# Mutating a nanobody against the sulfur carrier ThiS

A phenylalanine sits in a surface loop of the bacterial sulfur carrier protein ThiS, its aromatic ring offering a flat, nonpolar partner to a binder. The site around it takes in a strand bearing a glutamate and a leucine, and a methionine near the C-terminus. Here a nanobody of 126 residues was modelled against that site.

Target sequence: MIELTVNGTPKPLPAPCVLRKALDELGFQGRHFAVAINGRFVPRHQYEAFHIEGGEALEVLSPMQGG

Starting nanobody: QVQLQESGGGLVQAGGSLRLSCAASGNIGSILVVGWYRQAPGKERELVASILSNGRTYYADSVKGRFTISRDNAKNTVYLQMNSLKPEDTAVYYCAAIDMNRGSGYIGEPEAYDYWGQGTQVTVSS

Backbone model:
């Protein structure tokens, strides 16, 4: 078990994994969001390579919609 | 492509309040973060406050408890309520935004921001 924060809320994961798998486990699917980890954006093409080890602060951001 | 227009600046006595507005127009459907920066003469531009699309907010230590950032989605406007103003708050205040299509870099650094307003002067007299 590891823990990270997602949009300010603590969330558990079973084990360390790449960001793509972490997002799937957390229920974030599709392409209409961007991810920042510890305040730094991770480009989408790096989701399969960025390793989540526990303790990270994830911001999963969808656009601010006006209108 | 996105235009940001600040308003609400002016001259105010120490201890007073001002509310700055940042109105966004253009292709705003991809904005992820709006932030307020300030720059005093001879100093570097510094982050004052930011609001993320998920609703989370961040403040510089120097303004915590005195400034509040908020958003009105219906008006596409972000506000900075500034209370208990001090002469040290005197600066040009800039609104800035991060676009999802370019999302790169560190959210706390000005290099991550794609759009900037022209700035509004805030002067706090003793």
């Amino acid at each position: 078990m590891i823990e990270l924060t997602v949009n300010g809320t603590p969330k558990p994961l079973p084990a360390p994994c790449v960001l793509r798998k972490a997002l799937d486990e957390l229920g974030f699917q599709g392409r209409h969001f961007a991810v920042a980890i510890n305040g730094r954006f991770v480009p989408r093409h790096q989701y399969e390579a960025f390793h989540i080890e526990g303790g990270e602060a994830l911001e999963v951001l969808s656009p601010m919609q006006g209108g | 492509q996105v235009q940001l227009q600040e308003s609400g600046g002016g001259l105010v006595q120490a201890g007073g309040s001002l509310r700055l507005s940042c109105a966004a127009s253009g292709n705003i459907g991809s904005i992820l973060v709006v932030g307020w920066y300030r720059q005093a003469p001879g100093k570097e531009r510094e982050l004052v406050a930011s609001i993320l699309s998920n609703g989370r907010t961040y403040y510089a230590d120097s303004v915590k408890g005195r400034f509040t950032i908020s958003r009105d989605n219906a008006k596409n406007t972000v506000y900075l309520q500034m209370n208990s103003l001090k002469p040290e708050d005197t600066a040009v205040y800039y609104c800035a935004a991060i676009d999802m299509n370019r999302g790169s870099g560190y959210i706390g650094e000005p290099e991550a921001y794609d759009y900037w307003g022209q700035g509004t002067q805030v002067t706090v007299s003793s």

All structures and outcomes were obtained by computation, not by experiment. A script chose the mutations, always in the binder, and each trial was built on the best design up to that point, the current lead. Nanobody residues are numbered sequentially.

In the starting model, the binder's CDR1 lay along target L61 to M64, CDR2 faced target N7 and E59, and CDR3 ran beside target G39 to F41.

## Trial 1: L52D + S53G + M100Q

Variant L52D + S53G + M100Q was predicted to behave as a compromised binder. In CDR2, D52 kept leucine's contact with target L61 but lost target E59, whose charge may have repelled it. G53 had no hydroxyl to bond with the backbone of target S62. In CDR3, polar Q100 only grazed target H32, F33 and P63, where methionine had nestled. New hydrogen bonds elsewhere evidently did not compensate.

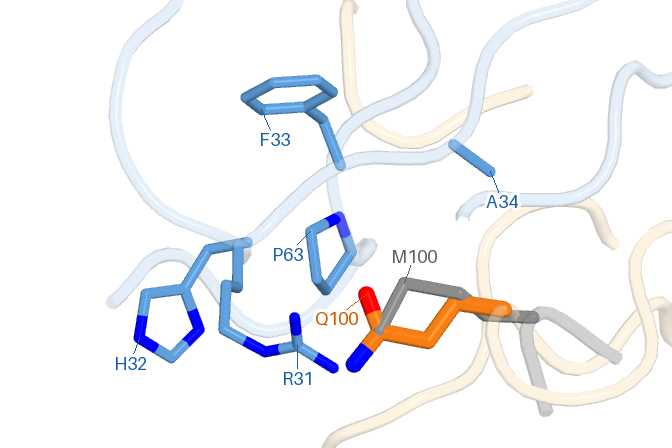
M100Q near target H32, F33 and P63, with the old side chain in gray, the new one in orange and target residues in blue. Each close-up shows one of several predicted models, with close polar atoms joined by dashes; the text counts only contacts that most of the models share.

## Trial 2: S53H

It seemed from the prediction that S53H was highly unfavorable to binding. Binder S53 had hydrogen-bonded to the backbone of target S62 while resting against target M64. With histidine, the nanobody could not be placed reliably, suggesting that the ring was too large for this spot.

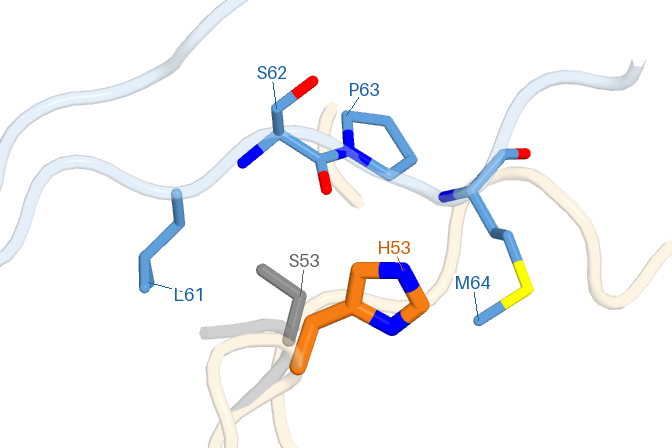
S53H beside target L61, S62, P63 and M64.

## Trial 3: G103A

With G103A, the binder likely ranked far above the current lead in predicted binding. Glycine at this CDR3 position had scarcely reached target F41, whereas alanine's methyl group sat against it. The gain probably came from filling a small nonpolar gap, perhaps also from stiffening the loop. G103A was carried forward.

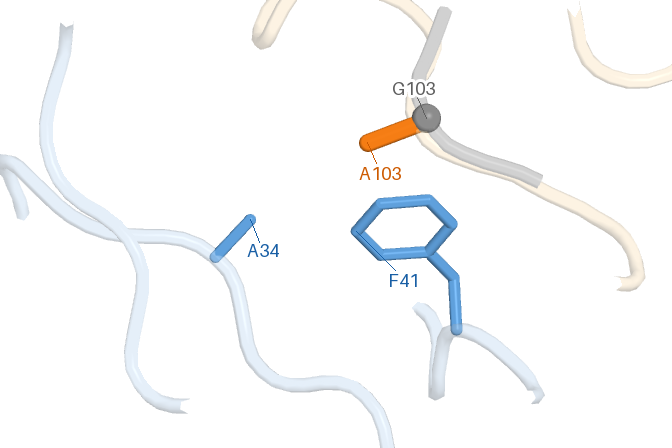
G103A near target A34 and F41.

## Trial 4: I31P

Variant I31P behaved as a poorer binder in the model. Proline kept this CDR1 position's backbone hydrogen bond with target M64 and added nonpolar contact there, while binder S30 gained contacts with target P63 and M64. These gains did not explain the decline, though proline may have constrained the loop awkwardly.

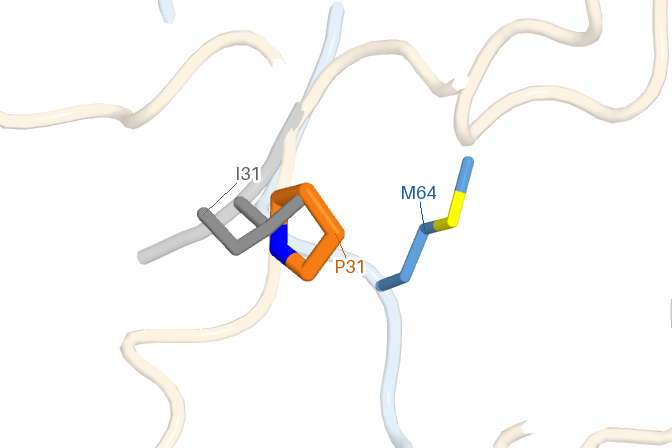
I31P next to target M64.

## Trial 5: A103G + Y106F

A103G + Y106F appeared strongly unfavorable to predicted binding. In CDR3, F106 still lay against target R40, as tyrosine had, and also met target G39. Glycine at 103, however, withdrew the methyl group from target F41. Given trial 3, that reversal could account for much of the drop, leaving the effect of Y106F uncertain.

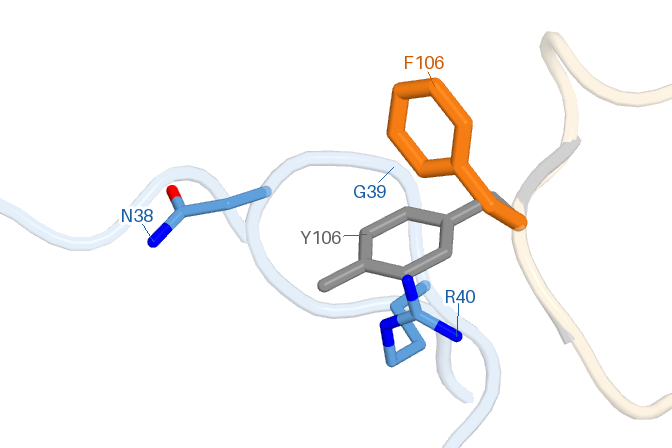
Y106F beside target N38, G39 and R40.

## Trial 6: V33R + S53M + R56T

With V33R + S53M + R56T, the binder was expected to rank far below the current lead. No dependable arrangement of the complex emerged. Binder V33 in CDR1 had been marginal to the interface, but S53 had bonded to target S62, and R56 in CDR2 had formed a salt bridge with target E59. Methionine and threonine could not be expected to reproduce those interactions, although no single cause was isolated.

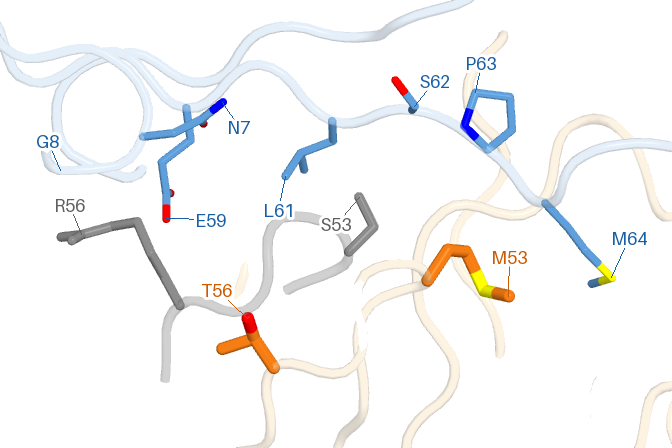
S53M and R56T near target N7, E59, S62 and M64.

## Trial 7: A103G + I107L + A112L

Variant A103G + I107L + A112L was modelled as a severely compromised binder. L107 preserved isoleucine's backbone hydrogen bond with target G39 and its contact with target F41. L112, also in CDR3, reached F41 where alanine had not. Position 103 again lost its hold on that ring, and the added bulk nearby was apparently no substitute.

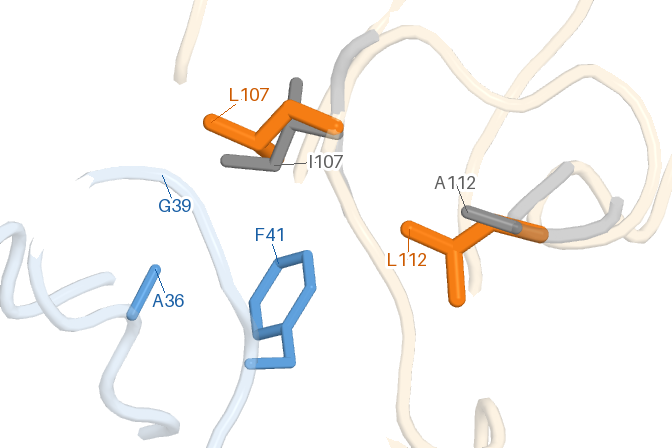
I107L and A112L around target A36, G39 and F41.

## Trial 8: G105L

G105L, when placed in the current lead, seemed very unfavorable to computed binding. This CDR3 position kept its backbone hydrogen bond with target F41, and the leucine side chain found no partner, so the contacts left the loss unexplained. Glycine may have allowed a backbone shape or close approach that a side chain hindered.

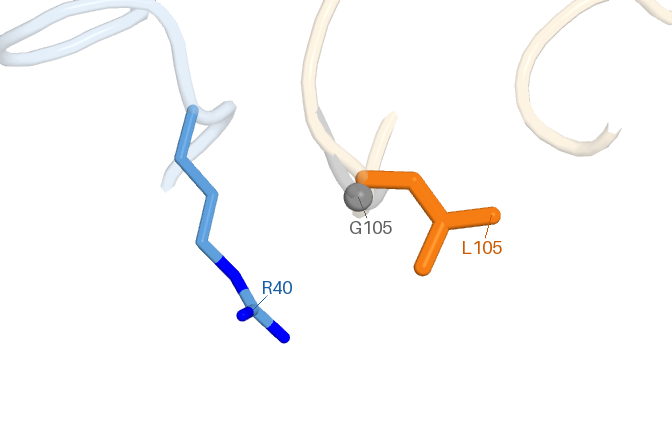
G105L near target R40.

## Trial 9: G29K + N54D

With G29K + N54D, predicted binding fell far below that of the current lead. K29 in CDR1 stayed peripheral, like the glycine before it. In CDR2, N54 had hydrogen-bonded to target N7 and E59, and D54 did neither. Aspartate lacks the amide's donor group and probably repelled the glutamate, which also lost its contacts with binder L52 and Y58.

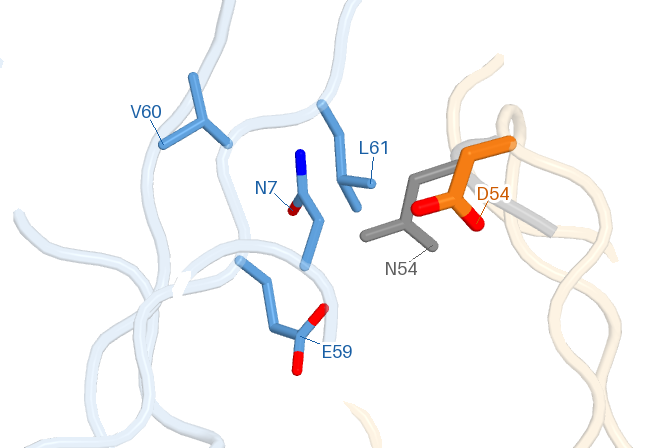
N54D facing target N7, E59, V60 and L61.

## Trial 10: R56H + M100Y

Variant R56H + M100Y was predicted to be a much weaker binder. H56 hydrogen-bonded to target E59 and the backbone of target N7 and G8, but arginine's salt bridge was gone. Y100 retained methionine's contacts with target F33 and P63, adding target A34 and a bond to the backbone of target R31. Losing the charge pair may have outweighed these additions, or tyrosine may have fitted poorly.

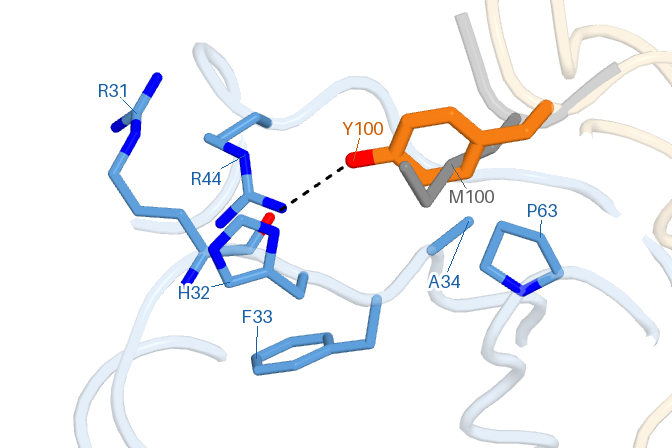
M100Y among target R31, F33, A34 and P63.

## Trial 11: S30F + I31V + R56Y

The model suggested that S30F + I31V + R56Y was very detrimental to binding. Little changed in CDR1, where F30 remained at the fringe of target P63 and V31 kept the backbone bond with target M64. Y56, however, gave up arginine's salt bridge with target E59 and its contacts with target N7 and G8, making it the likeliest cause. Binder Y58 also lost its bond to E59.

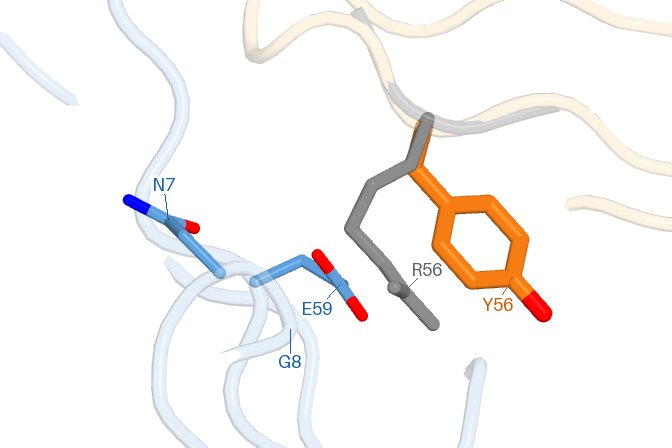
R56Y near target N7, G8 and E59.

## Trial 12: L32I + Y106R

With L32I + Y106R, the binder likely ranked above the current lead in modelled binding. I32 in CDR1 kept leucine's contacts with target F41, L61 and S62, though not P63. R106 lay along target R40, as tyrosine had, and added a hydrogen bond to the backbone of target N38. That bond may have offset the proximity of like charges, but the mutations were not tested separately. Both were carried forward.

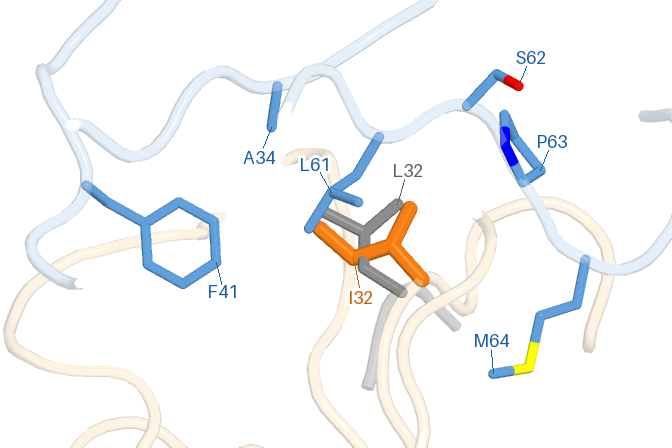
L32I among target F41, L61, S62 and P63.

## Trial 13: G29F + S30H + Y58F

Variant G29F + S30H + Y58F behaved as an improved binder in the prediction. F29 settled against target Q65, which glycine had only brushed, while H30 stayed as peripheral as serine. F58 in CDR2 gave up tyrosine's hydrogen bond to target E59, so that bond appeared dispensable. The new aromatic contact was a plausible source of the gain, though it was not isolated. All three mutations were retained.

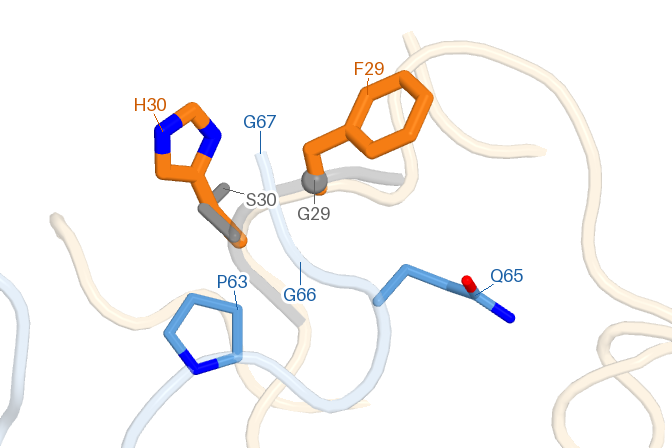
G29F and S30H near target P63, Q65 and G66.

## Trial 14: S53I + N54G + A103G

It seemed that S53I + N54G + A103G was deeply unfavorable to predicted binding. I53 traded serine's hydrogen bond for nonpolar contact with target L61 to P63. G54 lost the bonds to target N7 and E59, and G103 largely let go of target F41. CDR1 also lost its contacts with target M64 and Q65, so the damage was spread across all three loops.

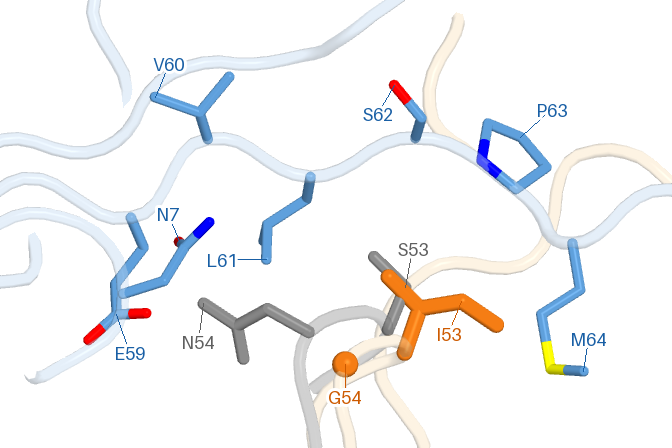
S53I and N54G near target N7, E59, L61 and S62.

## Trial 15: V33I

With V33I, the binder likely ranked alongside the current lead in computed binding. The longer side chain reached target L61, which valine had hardly contacted, and binder I107 picked up target A36. These extra contacts brought no clear benefit, and valine was kept.

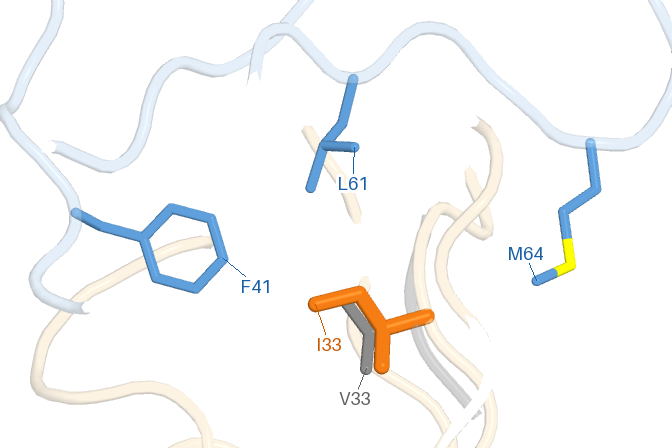
V33I near target F41, L61 and M64.

## Trial 16: F29S + M100L + I107R

Variant F29S + M100L + I107R was computed to be a badly compromised binder. S29 lost the ring's contact with target Q65, and L100 kept target F33 and P63 but lost target H32. R107 preserved the backbone bond with target G39 and added a salt bridge to target E59. That did not rescue the design, perhaps because it also placed a charge beside nonpolar target F41.

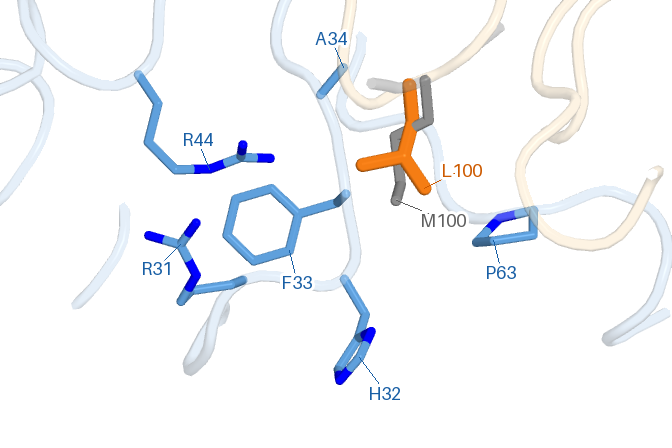
M100L near target H32, F33 and P63.

## Trial 17: I28Q + F29H + I32F

I28Q + F29H + I32F appeared highly unfavorable to binding in the model. Binder I28 and F29 had both leaned on target Q65, and neither polar replacement held it. The larger F32 reached target A34 and P63 but lost target F41, while binder M100 lost P63. CDR1 seemed to suffer from the lost nonpolar contacts, from crowding, or from both.

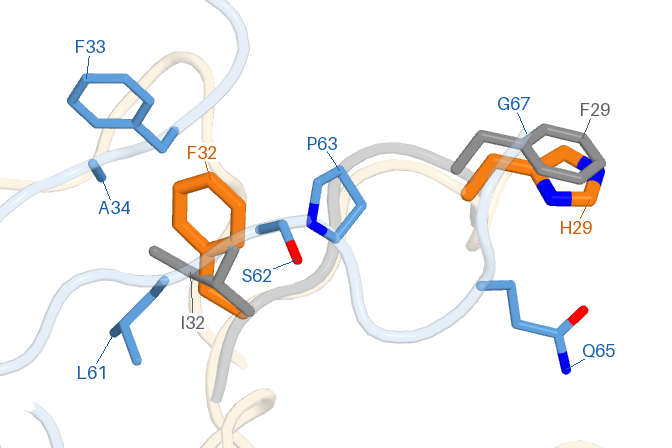
I32F and F29H near target A34, L61, P63 and Q65.

## Trial 18: G105V + R106L

With G105V + R106L, the binder was predicted to rank far below the current lead. V105 kept the backbone bond with target F41 but, like leucine in trial 8, may have strained a position suited to glycine. L106 stayed against target R40, removing the like-charge pairing but also arginine's bond to target N38.

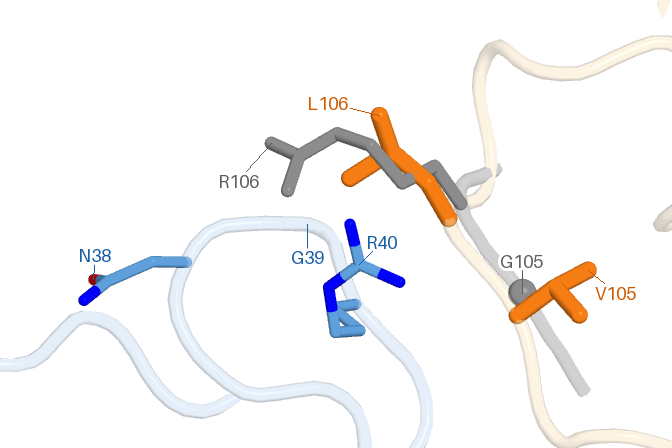
R106L and G105V beside target N38, G39 and R40.

## The resulting design

The best design came from trial 13 and carried G29F + S30H + L32I + Y58F + G103A + Y106R. It was predicted to bind far better than the starting nanobody, with a confidently modelled interface.

Final sequence: QVQLQESGGGLVQAGGSLRLSCAASGNIFHIIVVGWYRQAPGKERELVASILSNGRTFYADSVKGRFTISRDNAKNTVYLQMNSLKPEDTAVYYCAAIDMNRASGRIGEPEAYDYWGQGTQVTVSS

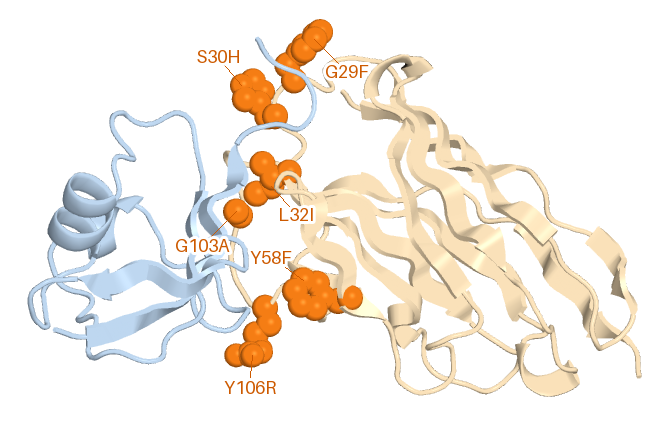
The final complex, with the target in pale blue, the binder in pale orange and side chains differing from the start as orange spheres.

## What ThiS wants from a binder

The predictions favored close nonpolar contact around target F41, supplied by binder I32, I98, A103 and I107. Alanine at 103 was the only gain traced to a single mutation. Beside it, binder G105 and I107 bonded to the target through their backbones, with glycine preferred at 105 and arginine accommodated at 106.

Around target N7, E59 and S62, the models favored a small hydroxyl at binder position 53, an amide at 54 and a positive charge at 56. Elsewhere they favored methionine at 100 against target F33 and P63, and hydrophobic residues at 28 and 29 against target Q65. Most of these preferences came from combined mutations and remain tentative.

The predictions argued against bulk at binder positions 53 and 105, proline at 31, glycine at 103, and acidic side chains near target E59. Extra contacts alone were a poor guide, since several variants gained them and still ranked lower.